# Reading a minibinder's interface with a Psq domain protein

A phenylalanine sits on one of the target's helices, and side chains from both helices of a 64-residue minibinder gather around it. The target is a helix-turn-helix, Psq domain protein from Candidatus Erwinia dacicola.

Target: MEKKMEYRKENKFAFDEVRKESFIRRLKSVIGERSIRAAAKEWGLSFSTLNNYITRGTEPSFVAMQAIAFAEGISLDWLAFGTDDSNMNHPNEGP

Starting binder: HLSRRQIERARRFARYVLEQGAAAGIPPPAPPIEDDPPAPPGTPTPNEVRLARELYERAERRLA

A model of the two together, with the target as the first chain:
Amino acid sequence: MEKKMEYRKENKFAFDEVRKESFIRRLKSVIGERSIRAAAKEWGLSFSTLNNYITRGTEPSFVAMQAIAFAEGISLDWLAFGTDDSNMNHPNEGP
Amino acid sequence: HLSRRQIERARRFARYVLEQGAAAGIPPPAPPIEDDPPAPPGTPTPNEVRLARELYERAERRLA
Repeated sequence: MEKKMEYRKENKFAFDEVRKESFIRRLKSVIGERSIRAAAKEWGLSFSTLNNYITRGTEPSFVAMQAIAFAEGISLDWLAFGTDDSNMNHPNEGP
Repeated sequence: HLSRRQIERARRFARYVLEQGAAAGIPPPAPPIEDDPPAPPGTPTPNEVRLARELYERAERRLA
């Protein structure tokens, strides 16, 4: 049974620090002016889980990424990879 | 913002994760587990199962 692309963990992210830093920067921009605790609560994550993504660069699971993208109404692909093939305005979650 | 198709896709993904957890005998924990152990490939962790349940419920609410 072939796994669906939806549940892929880290084939594309476990390769260098530049992409990790890029992800953390995107995630911080999505949090915006909220505290980490407030954002975690809105996303259904524990504080420790979200804090680890931000401070330690822990790779989020795909379900965590989906939960964040869903709650914020943003593209999962943009959140995960920073890519947007439409070249349209990205969702900005301003303060 | 998310289209209806994106919401349905999120629901399907959440259901898939719940099904994988159930097949592995992993119920969602009531509170999140702080020391969430790594899982074998294709198997969600207990916290992932809990999160998938919450995602499923939120998606269901949006589609109702």

Nothing here has been tested at the bench; structures and effects on binding alike are computed predictions. Each variant is made from and compared with the working design, the best so far. Residues belong to the binder unless marked as the target's.

## L55A

Q: L55, in helix 2, rests against target Q66 and F70. What happens with alanine there?

A: The variant ranks far worse, and its placement on the target is uncertain. Alanine probably leaves a hollow where leucine supplies nonpolar contact.

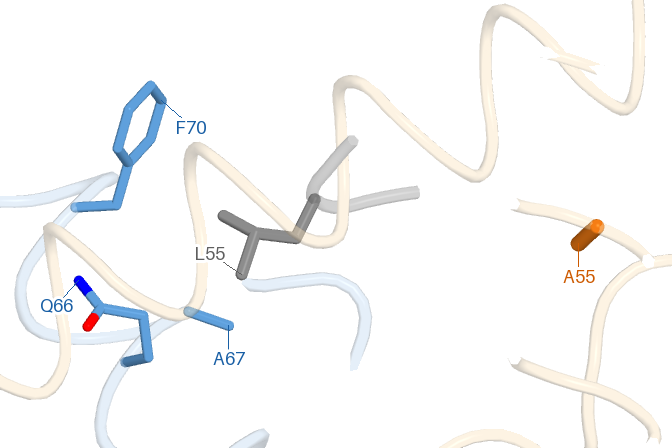
L55A overlaid on the earlier pose, with the old side chain gray, the new one orange, and target Q66, A67 and F70 blue. Only one of the repeated predictions is pictured each time, with dashes for its possible hydrogen bonds; only those that persist from model to model count as bonds in the text.

## E48Y

Q: E48, in helix 2, hydrogen-bonds to target S61 and touches target V63. How does tyrosine compare?

A: It ranks far worse, with no reliable pose. The ring may be too bulky for this spot.

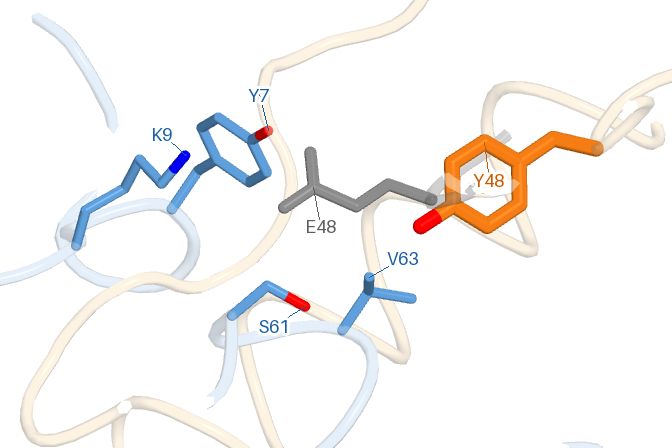
E48Y overlaid on the earlier pose, near target Y7, K9, S61 and V63.

## I7V

Q: I7, in helix 1, leans on target F70. What does trimming it to valine do?

A: The ranking hardly moves. The pose shifts, valine still reaches target F70, and R58 joins it there, perhaps offsetting the lost carbon. I7 stays.

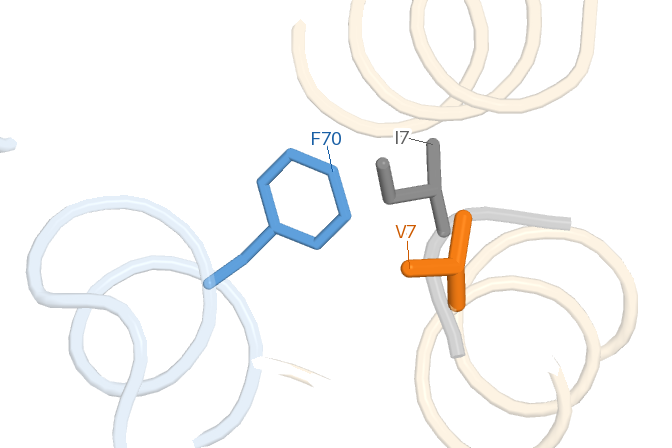
I7V beside target F70.

## P32E

Q: Loop residue P32 grazes target S46. How does glutamate fare?

A: It ranks better and enters the working design. E32 lies more fully against target S46, while A10 loses contact with target Q66. A longer, polar side chain plausibly suits the serine.

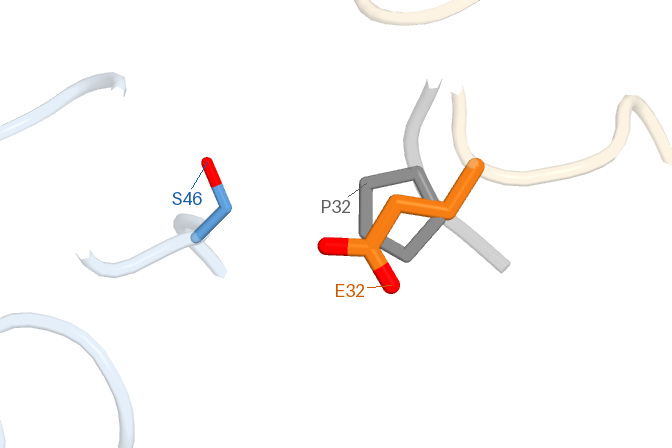
P32E beside target S46.

## R58E

Q: R58, in helix 2, hydrogen-bonds to the backbone of target E42. What follows from reversing its charge?

A: This variant ranks worse. The pose shifts: E58 meets target F70 and A10 regains target Q66, but E48 and L51 lose packing against target S61 and A64, respectively. Glutamate cannot donate arginine's hydrogen bond, a likely cost.

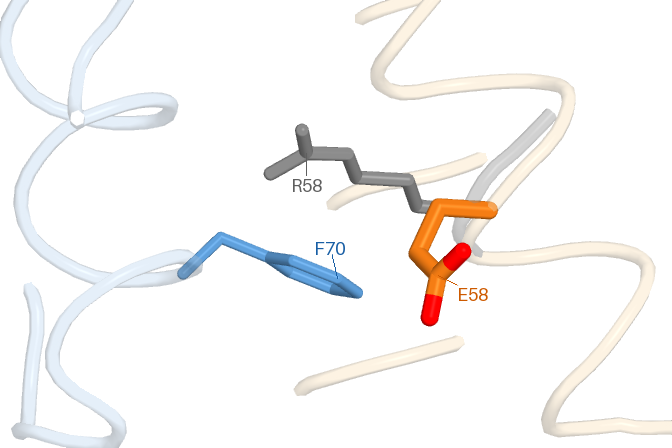
R58E near target F70, with the old binder overlaid on the new pose.

## E48N, L51I and A59M

Q: In helix 2, E48 contacts target S61 and V63; L51 nestles among target G44, L45, V63, A64 and A67; and A59 touches target F70. What if they become asparagine, isoleucine and methionine?

A: Together they rank far worse, and no trustworthy pose emerges. Isoleucine's branching may fit L51's niche poorly, but any of the substitutions could be responsible.

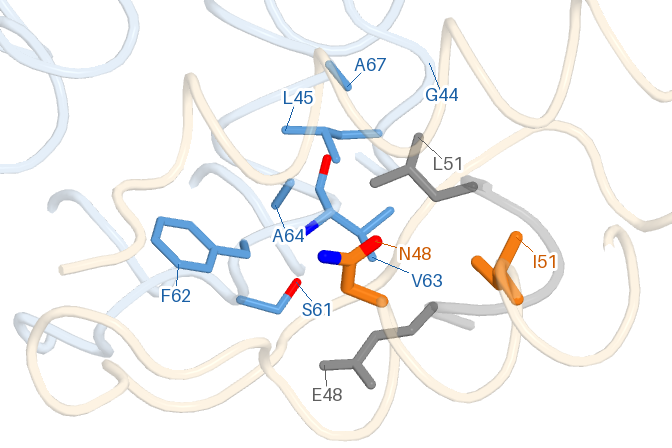
L51I and E48N overlaid on the earlier pose, near target G44, L45, S61, V63, A64 and A67.

## E54W

Q: E54, in helix 2, only brushes target G44. What does tryptophan do here?

A: The variant ranks better, so W54 is kept. Its ring lies against target W43, G44 and A67, probably covering surface that glutamate leaves exposed. Elsewhere, E32 gains hydrogen bonds to target S46 and T49, and R58 loses its bond to target E42.

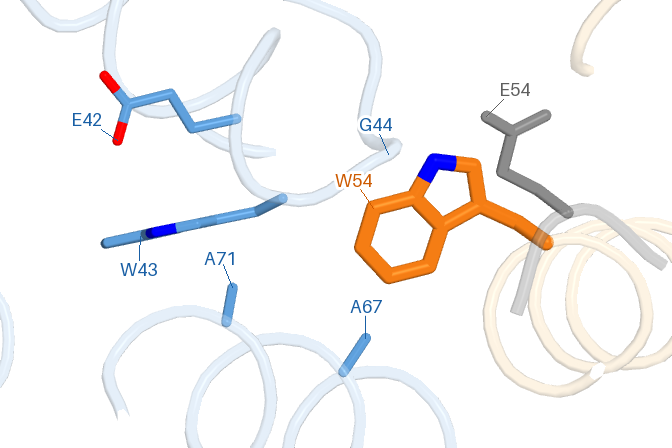
E54W among target E42, W43, G44, A67 and A71.

## A10V

Q: A10, in helix 1, touches target F70. How does the larger valine compare?

A: Valine ranks better and is carried forward. It keeps that contact, while W54 adds one with target E42. Extra nonpolar bulk may make the fit snugger.

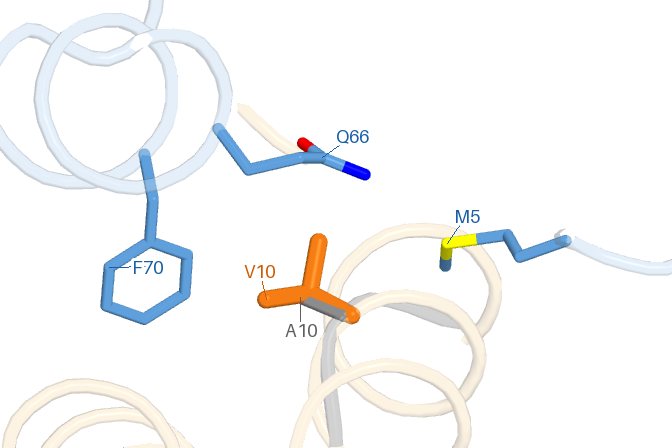
A10V near target M5, Q66 and F70, with the old binder overlaid on the new pose.

## F13D, V17A and E32D

Q: In helix 1, F13 covers target F62, V63 and Q66, and V17 touches target V63; loop residue E32 hydrogen-bonds to target S46 and T49. What comes of two aspartates and an alanine?

A: The result ranks far worse. In a shifted pose, D13 keeps only target Q66, now with a hydrogen bond, and A17 has no stable contact. D32 still bonds to both partners but loses the backbone of target S46. Lost nonpolar packing is a plausible cause, though no substitution is isolated.

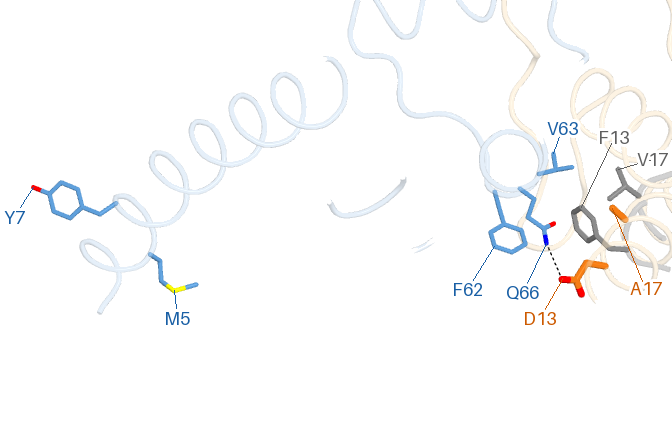
F13D and V17A near target M5, Y7, F62, V63 and Q66.

## R53K

Q: R53, in helix 2, has no lasting contact with the target. Does lysine change anything?

A: The two rank about level, and R53 remains. Lysine keeps the charge and is equally uninvolved, which probably explains the tie.

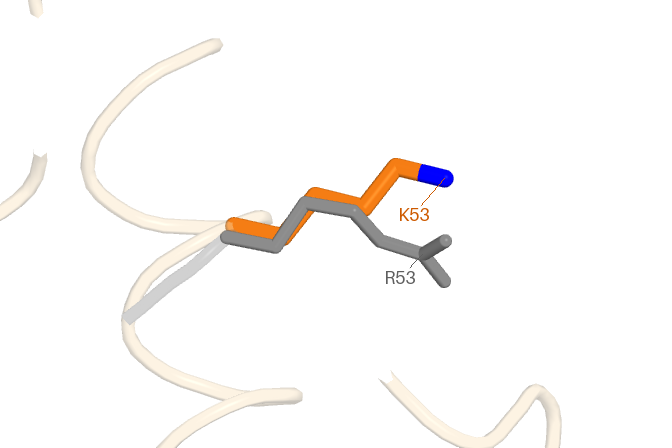
R53K, with no target residue near enough to draw.

## R58E alongside V10 and W54

Q: R58 now rests against target F70. How does glutamate fare in this setting?

A: It ranks about the same and is not adopted. E58 merely skims target F70. With the bond to target E42 already gone, replacing arginine presumably costs less than before.

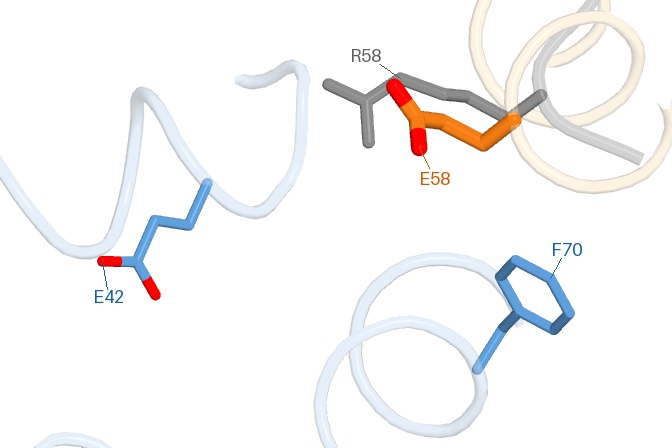
R58E near target E42 and F70.

## T43I

Q: Loop residue T43 makes no consistent target contact. What about nonpolar isoleucine?

A: The ranking is essentially unchanged, and T43 stays. Isoleucine finds no steady partner either, so it likely has little to bury.

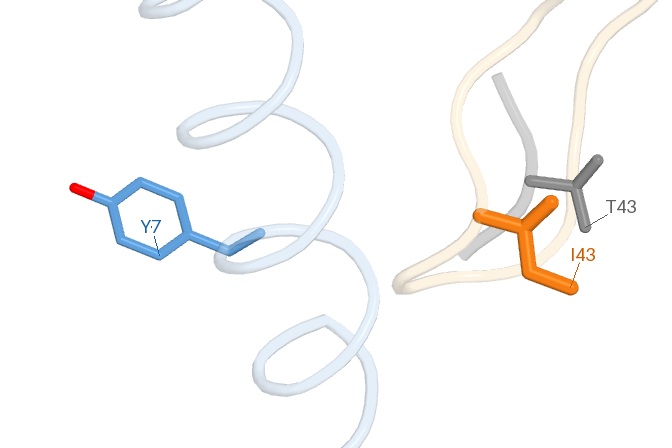
T43I near target Y7.

## P31E, P41G and R58E

Q: Loop prolines P31 and P41 lack stable target contacts, while R58 touches target F70. What if they become glutamate, glycine and glutamate?

A: The combination ranks better, and all three join the working design. E31 and G41 remain uninvolved and E58 lies against target F70, so the contacts do not explain the gain. Since R58E alone is neutral here, the loop substitutions probably contribute.

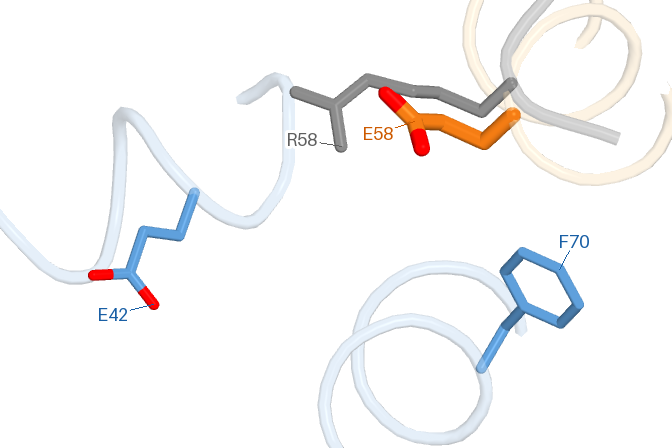
R58E in the combined variant, near target E42 and F70.

## R50F

Q: R50, in helix 2, has a glancing contact with target G44. How does phenylalanine do?

A: It ranks worse. The pose shifts, and the ring still only grazes target G44, perhaps leaving a nonpolar group exposed to water.

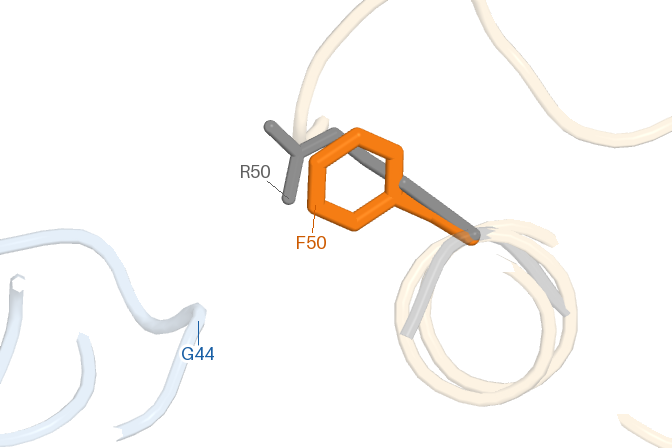
R50F near target G44, with the old binder overlaid on the new pose.

## F13Y

Q: F13 sits against target F62, V63 and Q66. What does adding a hydroxyl do?

A: Neither version clearly outranks the other, so F13 stays. Tyrosine keeps those contacts and hydrogen-bonds to the backbone of target V63, which may just repay the cost of taking its hydroxyl out of water.

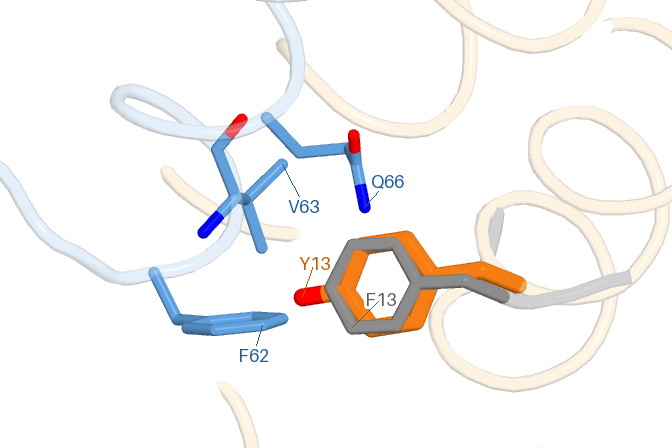
F13Y against target F62, V63 and Q66.

## L2Q, A52G and A59R

Q: Loop residue L2 contacts target F70 and G73; in helix 2, A52 brushes target V63 and A59 touches target F70. What happens with glutamine, glycine and arginine?

A: This variant ranks far worse and cannot be placed reliably. Polar groups may suit target F70 poorly, and glycine may loosen the helix, but these effects cannot be separated.

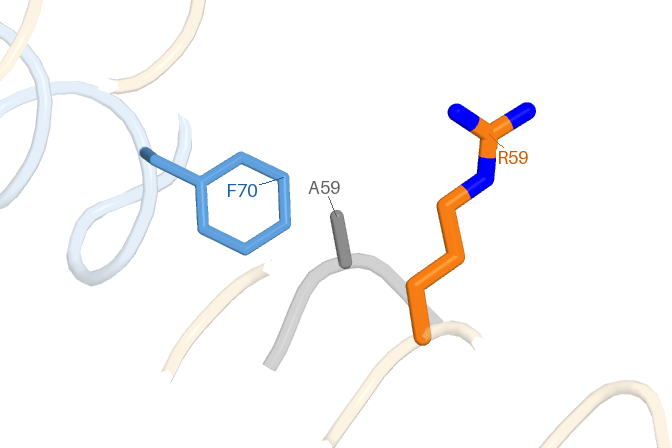
A59R overlaid on the earlier pose, beside target F70.

## I7E, E32T and R62F

Q: I7 touches target F70, E32 bonds to target S46 and T49, and R62, in helix 2, both rests on target F70 and hydrogen-bonds to its backbone. How do glutamate, threonine and phenylalanine compare?

A: They rank far worse, leaving the pose in doubt. A charge beside the ring, a shorter reach from the loop and a missing hydrogen-bond donor are all possible causes.

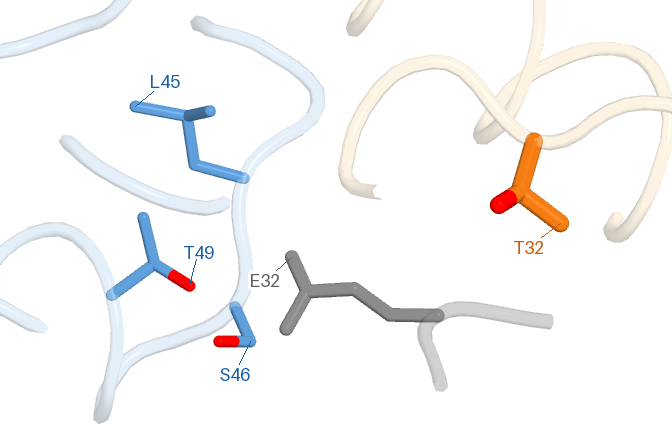
E32T overlaid on the earlier pose, near target L45, S46 and T49.

## R9I, W54R and E58W

Q: R9, in helix 1, has no regular target partner; W54 covers target E42, W43, G44 and A67; and E58 touches target F70. What do isoleucine, arginine and tryptophan bring?

A: The set ranks far worse, with no dependable pose. Losing W54's ring is a reasonable suspect, although the other substitutions may share the blame.

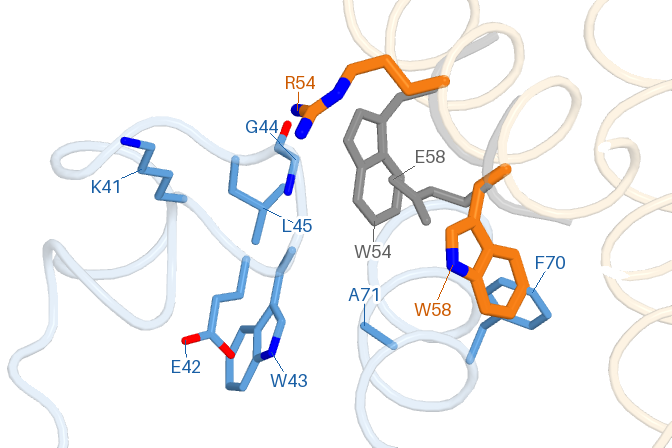
W54R and E58W overlaid on the earlier pose, near target E42, W43, G44 and F70.

## E32N

Q: E32 hydrogen-bonds to target S46, including its backbone, and to target T49. What does asparagine do in its place?

A: Asparagine ranks far worse. The pose shifts, and N32 touches target T49 with none of those bonds. Being shorter and neutral, it probably cannot hold the same network.

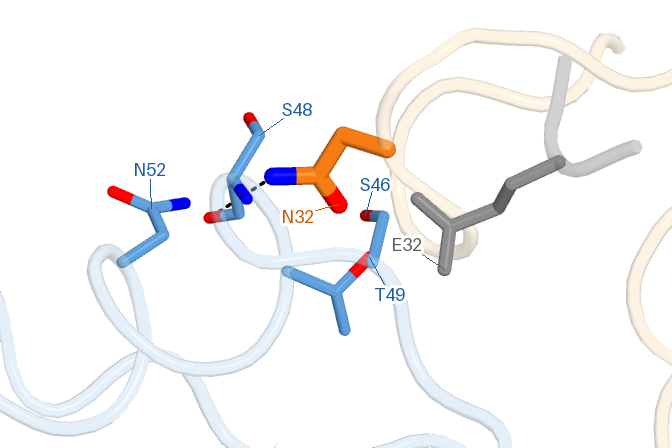
E32N near target S46, S48, T49 and N52, with the old binder overlaid on the new pose.

## What this target wants

The best design carries A10V, P31E, P32E, P41G, E54W and R58E. It ranks far better than the start, and its interface is predicted with confidence.

Final binder: HLSRRQIERVRRFARYVLEQGAAAGIPPPAEEIEDDPPAPGGTPTPNEVRLARWLYEEAERRLA

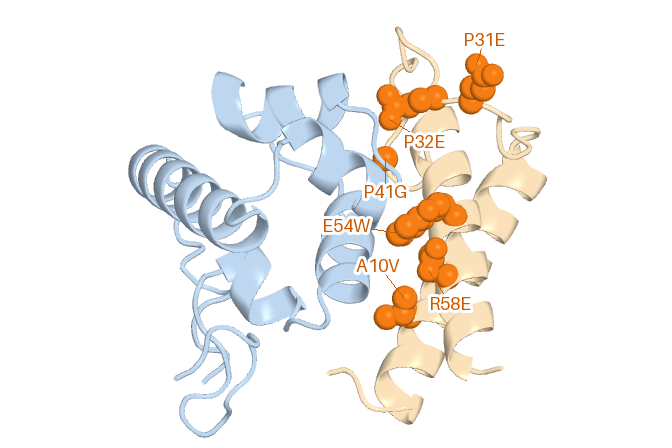
The final complex, with the target pale blue, the binder pale orange, and substituted side chains as orange spheres.

The predictions favor a largely nonpolar collar around target F70, formed by L2, I7, V10, L55 and A59 and edged by E58 and R62. H1 and R62 add hydrogen bonds to the target's backbone. Nearby, the favored pattern is leucine at 51, tryptophan at 54 against target W43 and G44, and an aromatic ring at 13, which joins V17 and E48 around target V63. At the polar patch of target S46 and T49, glutamate is preferred at 32.

The predictions argue against alanine at 55, tyrosine at 48, asparagine at 32 and phenylalanine at 50. Replacing nonpolar contact residues with polar ones also looks unfavorable, though that evidence comes only from combined substitutions.